Biochemist: An arginine sits midway along a helix in our target site, with a glutamate and leucines to one side and more basic residues to the other. The target is the UPF0102 protein HMPREF1556_01299 from Bacteroidota, and the binder is an antibody Fv.

Target sequence: MDEHLQTGALGEELACRYLERKGYRILERNWHFGHKEVDIIAQWGETLIIAEVKTRGVGSHISARDSVALEKQEHLIRAANAYVRQHALDLEVRYDILALDLKEDGGYTIEHITSAFYPQLRSSRRSRATSRRSHR

Starting design: VH: QVQLVQSGAEVKKPGASVKVSCKASGYTFTSNIMHWVRQAPGQGLEWMGWINTYSGLTNYAQKVQGRVTMTADTSTSTAYMDLRSLRSDDTAVYYCARDLGRGQFGVWGQGTTVTVSS VL: DIVMTQTPLSLSVTPGQPASISCKSSQSLVETDGDNLLYWYLQKPGQPPQLLIYEASNRASGVPDRFSGSGSGTDFTLKISRVEAEDVGIYYCMQDITLYITFGQGTKVEIK

Computed backbone of the complex, before any changes:
Amino acid sequence: MDEHLQTGALGEELACRYLERKGYRILERNWHFGHKEVDIIAQWGETLIIAEVKTRGVGSHISARDSVALEKQEHLIRAANAYVRQHALDLEVRYDILALDLKEDGGYTIEHITSAFYPQLRSSRRSRATSRRSHR
Amino acid sequence: QVQLVQSGAEVKKPGASVKVSCKASGYTFTSNIMHWVRQAPGQGLEWMGWINTYSGLTNYAQKVQGRVTMTADTSTSTAYMDLRSLRSDDTAVYYCARDLGRGQFGVWGQGTTVTVSS
Amino acid sequence: DIVMTQTPLSLSVTPGQPASISCKSSQSLVETDGDNLLYWYLQKPGQPPQLLIYEASNRASGVPDRFSGSGSGTDFTLKISRVEAEDVGIYYCMQDITLYITFGQGTKVEIK
């Protein structure tokens, strides 16, 4: 095997093909908002999907299933809000992970984790707001 | 209407290279993966690889890895397959095929005959 | 690479009679969500291949309902309920579950 695959680019391509096979409409790929990037923006009926693609290449010891860190979650939420505002959308937003593991023999697996996180349940602003009400 | 029109037949000697073109019309060229598939005389279909015509990302069959280069020219809506170090067993009809999504090769070019003989 | 094995390799059929073609894969073609990434193509004499069936059982646009696909995992079948003269050609199964797409060897269908 004489050429190196760009693991991240290949993972994103496979994720997009998977979503299209499942009936999702791909709206954006590698969408930029300032210095932030959203891997895939898609639509499923009345739902806007913000998808993070996590790809583990051959020889990686890191699971592609790992949750999205809270800092990254916050970035994705801000990017999604900007996208919704820019396009004047009236859609419910869902945050998904597509976890891909690439194997040496050309096999791969895709795990689609729908609703991987929720803004309201994990927001530090919600926690702080609740705490402020409690101390007043 | 969607069409894929390929370049004409080629006769080559062992060790040479061939570059087959596939001109797309009737759809947005950059919206779909383009596959290359070949068929030796009297033989079955053999997948060679694909190119994402927007990004240039490629994925090649292991048998031809290192000898093939697939490219796309978005200004002319044309995909190319360049096969180097030709051998007699590379004699085949070469097809381009548009992936309509979901692994559906729904539109095929007419085929390009490449003959490799000493 | 996944090996795709078709049987029979050649089939001679009286017009109006049914035909059945088997395709076996060396590995499962089922992706995580249950879809079987198995496809059937027909190559008529002198023509490029044309898609008949995608994802094991779905007919492609314009394909007559006398064609049906079935099976799962490693065993798949293409059936033609009543073979017509225009159905002559070579039938190929194909898998798209790995990075390396492979075809079966083909089944030639002829009219008696």
């Amino acid at each position: 095997m004489d050429e190196h695959l760009q693991t991240g680019a290949l993972g994103e391509e496979l994720a997009c093909r998977y979503l299209e096979r499942k009936g999702y409409r791909i709206l954006e790929r590698n969408w930029h908002f300032g210095h932030k990037e959203v891997d895939i923006i898609a639509q499923w009926g009345e739902t806007l999907i913000i998808a993070e693609v996590k790809t583990r290449g051959v020889g990686s010891h890191i699971s592609a299933r790992d949750s999205v860190a809270l800092e990254k979650q916050e970035h994705l939420i801000r990017a999604a809000n900007a996208y919704v505002r820019q396009h004047a959308l009236d859609l419910e937003v869902r945050y998904d992970i597509l976890a891909l593991d690439l194997k040496e023999d050309g096999g791969y697996t895709i795990e689609h984790i729908t609703s991987a996180f929720y803004p309201q349940l994990r927001s530090s602003r919600r926690s702080r707001a609740t705490s402020r009400r409690s101390h007043r | 209407q969607v069409q894929l029109v390929q370049s004409g037949a080629e006769v080559k000697k062992p060790g040479a290279s061939v570059k087959v073109s596939c001109k797309a019309s009737g759809y947005t060229f950059t919206s779909n993966i383009m596959h290359w598939v070949r068929q030796a005389p009297g033989q079955g279909l053999e997948w060679m690889g694909w190119i994402n015509t927007y990004s240039g990302l490629t994925n090649y069959a292991q048998k031809v890895q290192g000898r093939v280069t697939m490219t796309a020219d978005t200004s002319t809506s044309t995909a190319y397959m360049d096969l180097r170090s030709l051998r007699s067993d590379d004699t085949a009809v070469y097809y381009c095929a548009r992936d309509l999504g979901r692994g559906q090769f729904g539109v095929w070019g007419q085929g390009t005959t490449v003959t490799v003989s000493s | 690479d996944i090996v795709m094995t078709q049987t029979p390799l050649s089939l001679s059929v009286t017009p109006g009679q049914p035909a059945s073609i088997s395709c076996k894969s060396s590995q499962s073609l089922v992706e995580t969500d249950g879809d079987n990434l198995l496809y059937w193509y027909l190559q008529k004499p002198g023509q490029p291949p044309q898609l008949l069936i995608y994802e094991a059982s779905n007919r492609a646009s314009g394909v007559p309902d006398r064609f049906s696909g079935s099976g799962s995992g490693t065993d798949f079948t293409l059936k033609i309920s009543r073979v017509e003269a225009e159905d002559v050609g070579i039938y190929y199964c194909m898998q798209d579950i790995t990075l390396y797409i492979t075809f079966g060897q083909g089944t030639k269908v002829e009219i008696k």

How do they meet?

Structural biologist: Every structure and outcome here is a computed prediction, with no assay behind it. Numbering runs sequentially along each chain; H: and L: mark the antibody's heavy and light chains, and target residues have no prefix. Your arginine, Arg17, forms salt bridges with H:Asp99 and L:Asp96. CDR-H2 meets Leu10 and Glu13, acidic CDR-L1 faces Arg21 and Lys22, and CDR-L3 lies against the strand from Gly106 to Tyr108.

Biochemist: What happens with L:Tyr100Met?

Structural biologist: It scores far below the start, which remains the working design. The tyrosine rests against Gly106, whereas with methionine no reliable binding arrangement emerges. A flat ring may cover glycine's exposed backbone better than a flexible chain can.

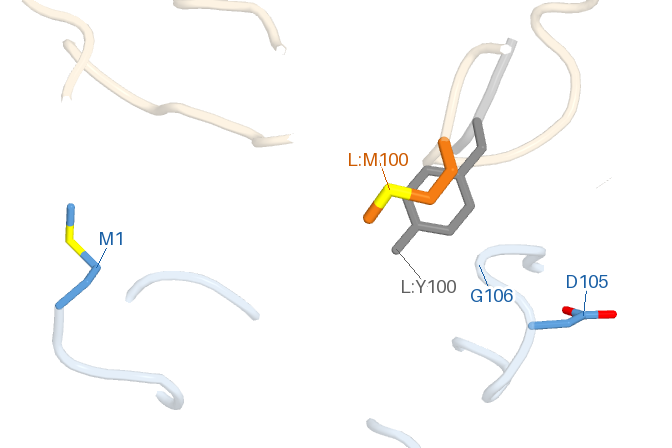
L:Tyr100Met beside Met1, Asp105 and Gly106, with the old side chain gray, the new one orange and target residues blue. Here and below, any dashes link polar atoms that lie close in one sampled model; only those that persist from model to model count as bonds in the text.

Biochemist: And H:Asp99Gln, in CDR-H3?

Structural biologist: That is expected to hurt, so aspartate stays. Neutral glutamine cannot reproduce its salt bridge with Arg17. Lost charge pairing is the likely cause, though this candidate's placement is too uncertain to read contacts from.

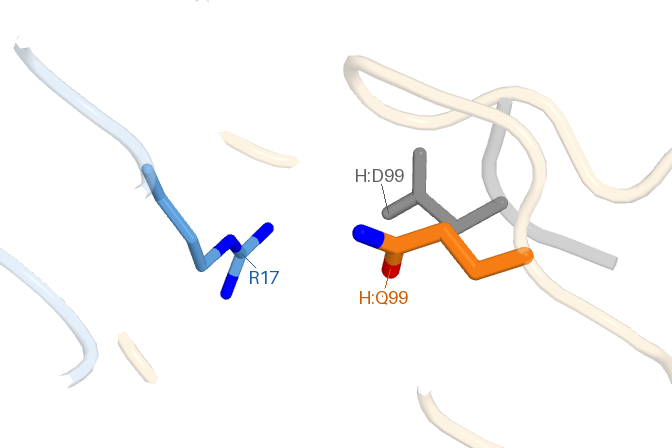
H:Asp99Gln beside target Arg17.

Biochemist: What about L:Ile97Pro?

Structural biologist: It is predicted to destabilize the complex severely. The isoleucine only grazes Tyr108, yet proline leaves the docking unresolved. So small a contact hardly explains that; proline may distort the CDR-L3 backbone.

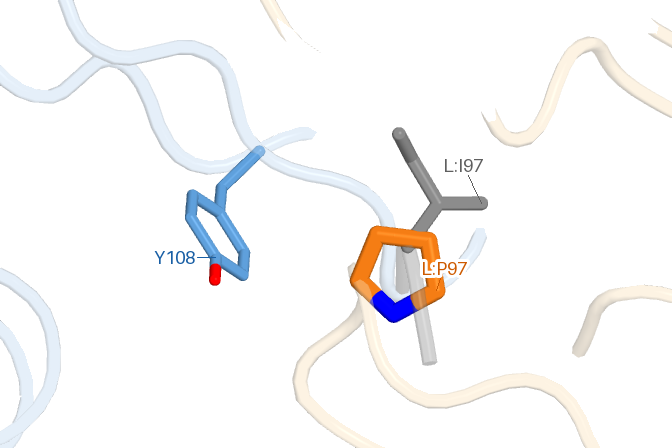
L:Ile97Pro beside target Tyr108.

Biochemist: In the same loop, how does L:Leu99His fare?

Structural biologist: Predicted binding is greatly diminished. The leucine nestles among Leu10, Leu14, Gly106 and Tyr108, and its backbone hydrogen-bonds to that of Gly106. Histidine yields no dependable structure, probably because its polar ring suits this greasy patch poorly.

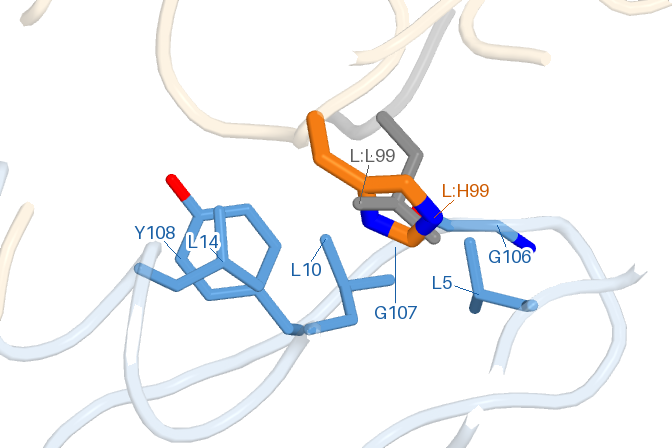
L:Leu99His with Leu10, Leu14, Gly106 and Tyr108.

Biochemist: What does H:Ile33Met do in CDR-H1?

Structural biologist: It scores below the working design. Isoleucine leans on Glu13, and the methionine candidate cannot be placed with certainty. A compact, branched side chain may fit better here than a long, mobile one.

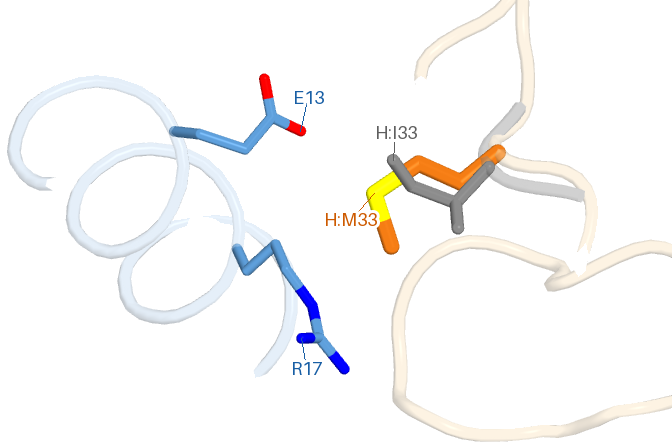
H:Ile33Met beside Glu13 and Arg17.

Biochemist: And L:Thr32Ser, in CDR-L1?

Structural biologist: Predicted binding is essentially unchanged, and threonine stays. Both residues hydrogen-bond to the Ile110 backbone, suggesting that the methyl group is dispensable. Elsewhere, H:Arg102 loses its hydrogen bond to the Arg21 backbone without evident cost.

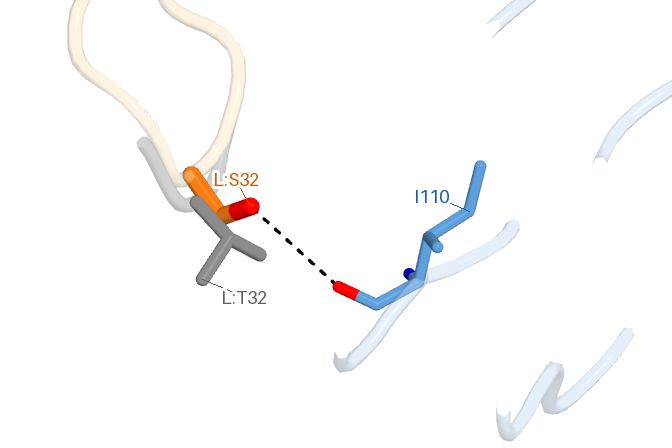
L:Thr32Ser beside target Ile110.

Biochemist: How about H:Gly103Tyr?

Structural biologist: It is predicted to boost binding greatly, and joins the working design. The contacts don't explain why: neither residue touches the target consistently, and L:Asp33 even loses its close packing against Lys22. Replacing a flexible glycine might steady CDR-H3.

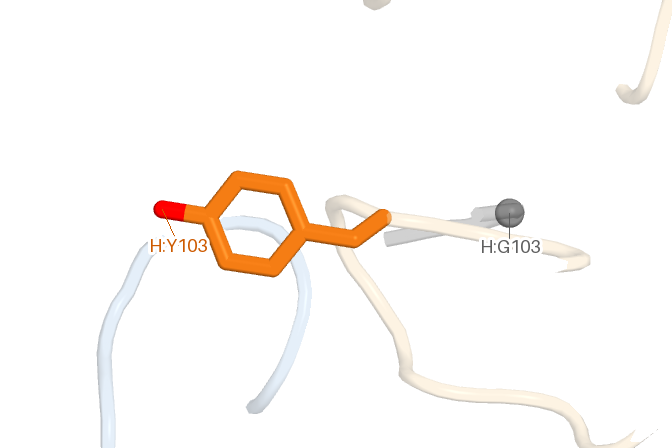
H:Gly103Tyr, with the old binder overlaid on the new pose and no target residue near enough to draw.

Biochemist: What comes of L:Tyr100Pro?

Structural biologist: It is expected to hurt badly. The ring that lay against Gly106 is gone, and no trustworthy complex emerges. Proline may strain the loop, but methionine also fares poorly here, so losing tyrosine is the likelier common cause.

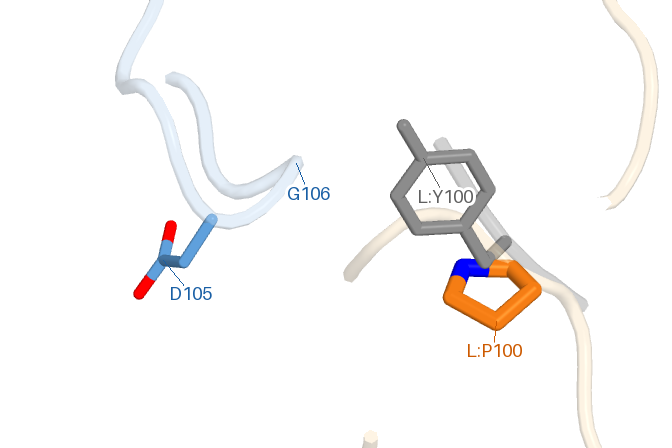
L:Tyr100Pro overlaid on the earlier design's pose, beside Asp105 and Gly106.

Biochemist: And H:Gln104Pro?

Structural biologist: This mutation is predicted to stabilize the complex, so it is carried forward with H:Tyr103. Glutamine and proline both merely brush Arg17, leaving no new contact to credit. Perhaps proline holds CDR-H3 in a shape suited to the target.

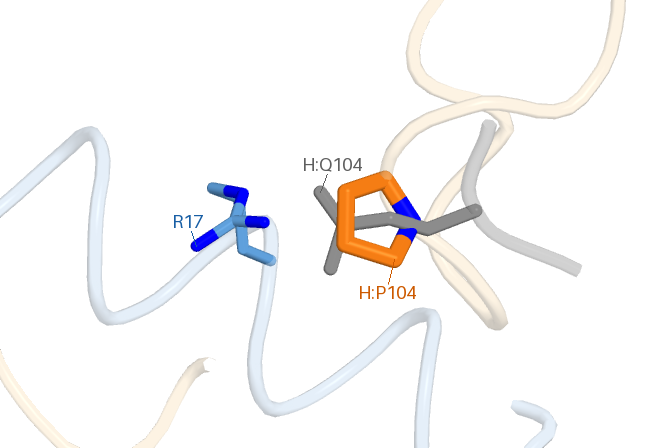
H:Gln104Pro beside target Arg17.

Biochemist: What does L:Glu31Asp change?

Structural biologist: It scores about level with the working design, and glutamate stays. The shorter acid keeps the salt bridges to Arg21 and Lys22 but loses contact with Tyr18. Meanwhile L:Asp33 gains a hydrogen bond to Tyr18 and settles against it and Lys22, while H:Arg102 loses its bond to the Arg21 backbone. These shifts may cancel out.

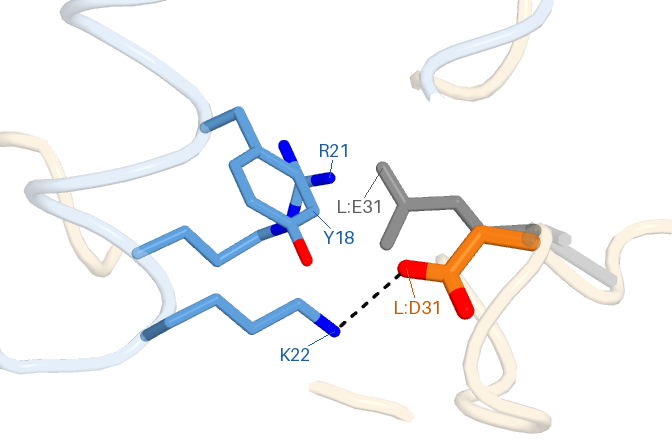
L:Glu31Asp with Tyr18, Arg21 and Lys22.

Biochemist: How does L:Thr98Lys do?

Structural biologist: The modelled interface deteriorates sharply. Threonine sits against Gly107; lysine keeps that contact, reaches Gly106 and forms a salt bridge with Asp105, while H:Asn52 loses its packing against Glu13. These contacts don't account for so large a drop. Confining a long, charged chain may cost more than the salt bridge returns.

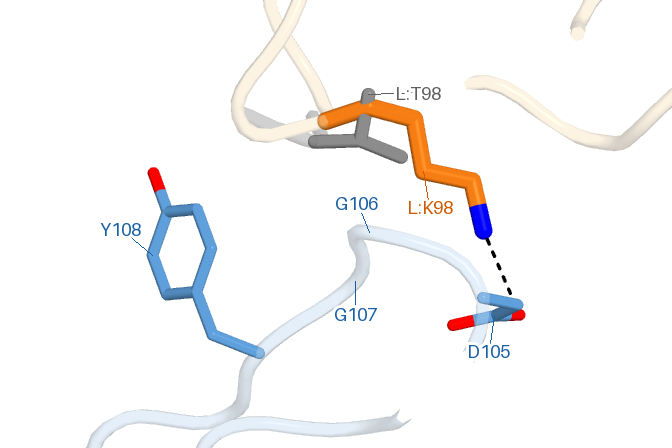
L:Thr98Lys beside the target stretch from Asp105 to Tyr108.

Biochemist: What about L:Leu99Pro?

Structural biologist: That candidate scores far below the working design and has no well-defined placement. Proline lacks both leucine's reach toward Leu10, Leu14 and Tyr108 and an amide hydrogen, which could matter for backbone pairing with Gly106. Together with histidine, it suggests that leucine's fit is hard to replace.

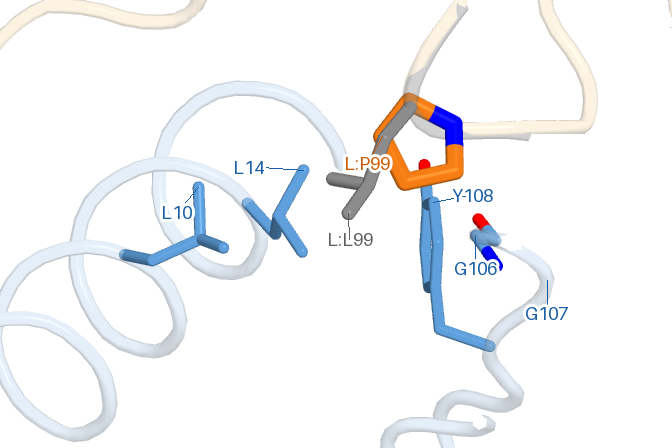
L:Leu99Pro overlaid on the earlier design's pose, with Leu10, Leu14, Gly106 and Tyr108.

Biochemist: And L:Asp96Gln?

Structural biologist: It is expected to make little difference, so aspartate remains. The salt bridge to Arg17 becomes a hydrogen bond. The same substitution is unfavorable at H:Asp99, which suggests that the heavy chain supplies the more important countercharge.

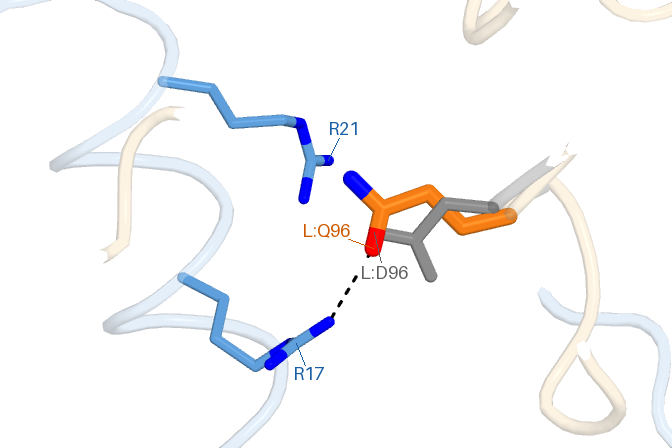
L:Asp96Gln beside Arg17 and Arg21.

Biochemist: What happens with L:Thr98His?

Structural biologist: Predicted binding holds steady, and threonine is retained. Histidine keeps the Gly107 contact, adds Gly106 and hydrogen-bonds to the backbones of Asp105 and Gly107, all for no net gain. Since this larger residue is tolerated, lysine's penalty probably involves charge or flexibility more than bulk.

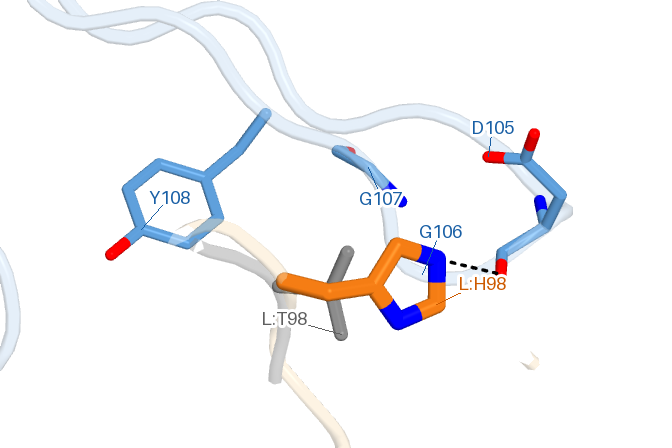
L:Thr98His beside the target stretch from Asp105 to Tyr108.

Biochemist: And H:Asn52Ser, in CDR-H2?

Structural biologist: The modelled interface improves, and this becomes the working design. Like asparagine, serine touches Glu13 and hydrogen-bonds to it. Nearby, H:Tyr54 now lies against Arg29 and hydrogen-bonds to its backbone and to Asn30, although L:Glu31 loses contact with Tyr18. The smaller side chain may let CDR-H2 settle closer.

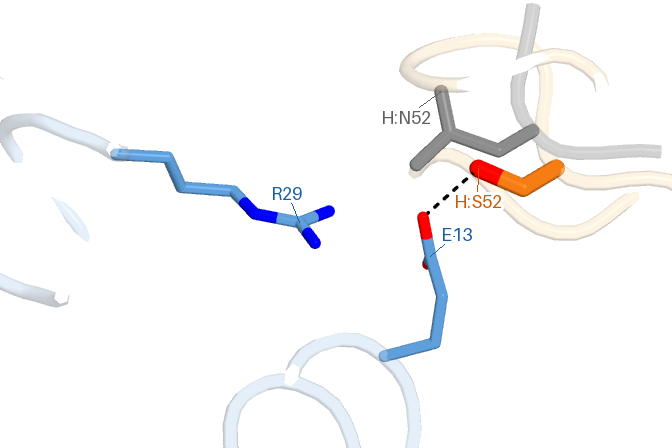
H:Asn52Ser with Glu13 and Arg29.

Biochemist: Which candidate ranks highest overall?

Structural biologist: H:Gly103Tyr + H:Gln104Pro + H:Asn52Ser, which scores far above the start and has a confidently predicted interface.

Its sequence is: VH: QVQLVQSGAEVKKPGASVKVSCKASGYTFTSNIMHWVRQAPGQGLEWMGWISTYSGLTNYAQKVQGRVTMTADTSTSTAYMDLRSLRSDDTAVYYCARDLGRYPFGVWGQGTTVTVSS VL: DIVMTQTPLSLSVTPGQPASISCKSSQSLVETDGDNLLYWYLQKPGQPPQLLIYEASNRASGVPDRFSGSGSGTDFTLKISRVEAEDVGIYYCMQDITLYITFGQGTKVEIK

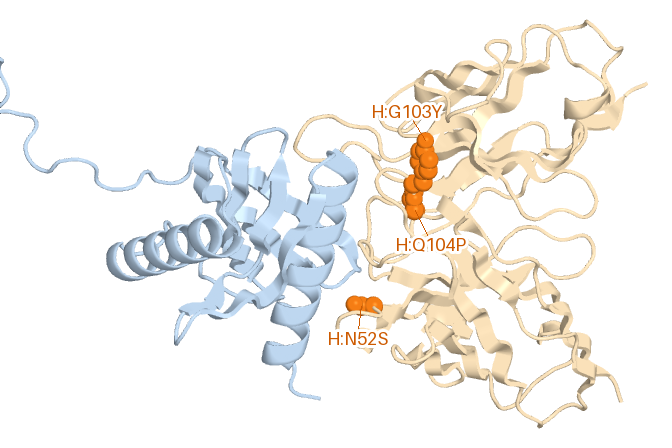
The whole final complex, with the target pale blue, the binder pale orange and side chains that differ from the start as orange spheres.

Biochemist: So what does this target want from a binder?

Structural biologist: The predictions favor a hydrophobic anchor, L:Leu99, between the target's helix and strand, with its backbone paired to Gly106 and aromatic L:Tyr100 alongside. At Arg17 they favor the negative charge of H:Asp99, while a neutral hydrogen-bonding partner can stand in for L:Asp96.

Acidic L:Glu31 pairs with Arg21 and Lys22, where aspartate does about as well. L:Asp33 and L:Asp35 also meet Lys22, and H:Trp50 and H:Leu57 cover Leu10, though no candidate tests those positions. Either threonine or serine serves opposite Ile110. Near Glu13, the preference is for small, polar H:Ser52 and branched H:Ile33. H:Tyr103 and H:Pro104 are favored despite little target contact, possibly because they shape CDR-H3.

The predictions argue against proline at L:Ile97, L:Leu99 or L:Tyr100, histidine in the hydrophobic anchor, methionine at H:Ile33 or L:Tyr100, and neutralizing H:Asp99. They also disfavor lysine at L:Thr98, even though it adds a salt bridge.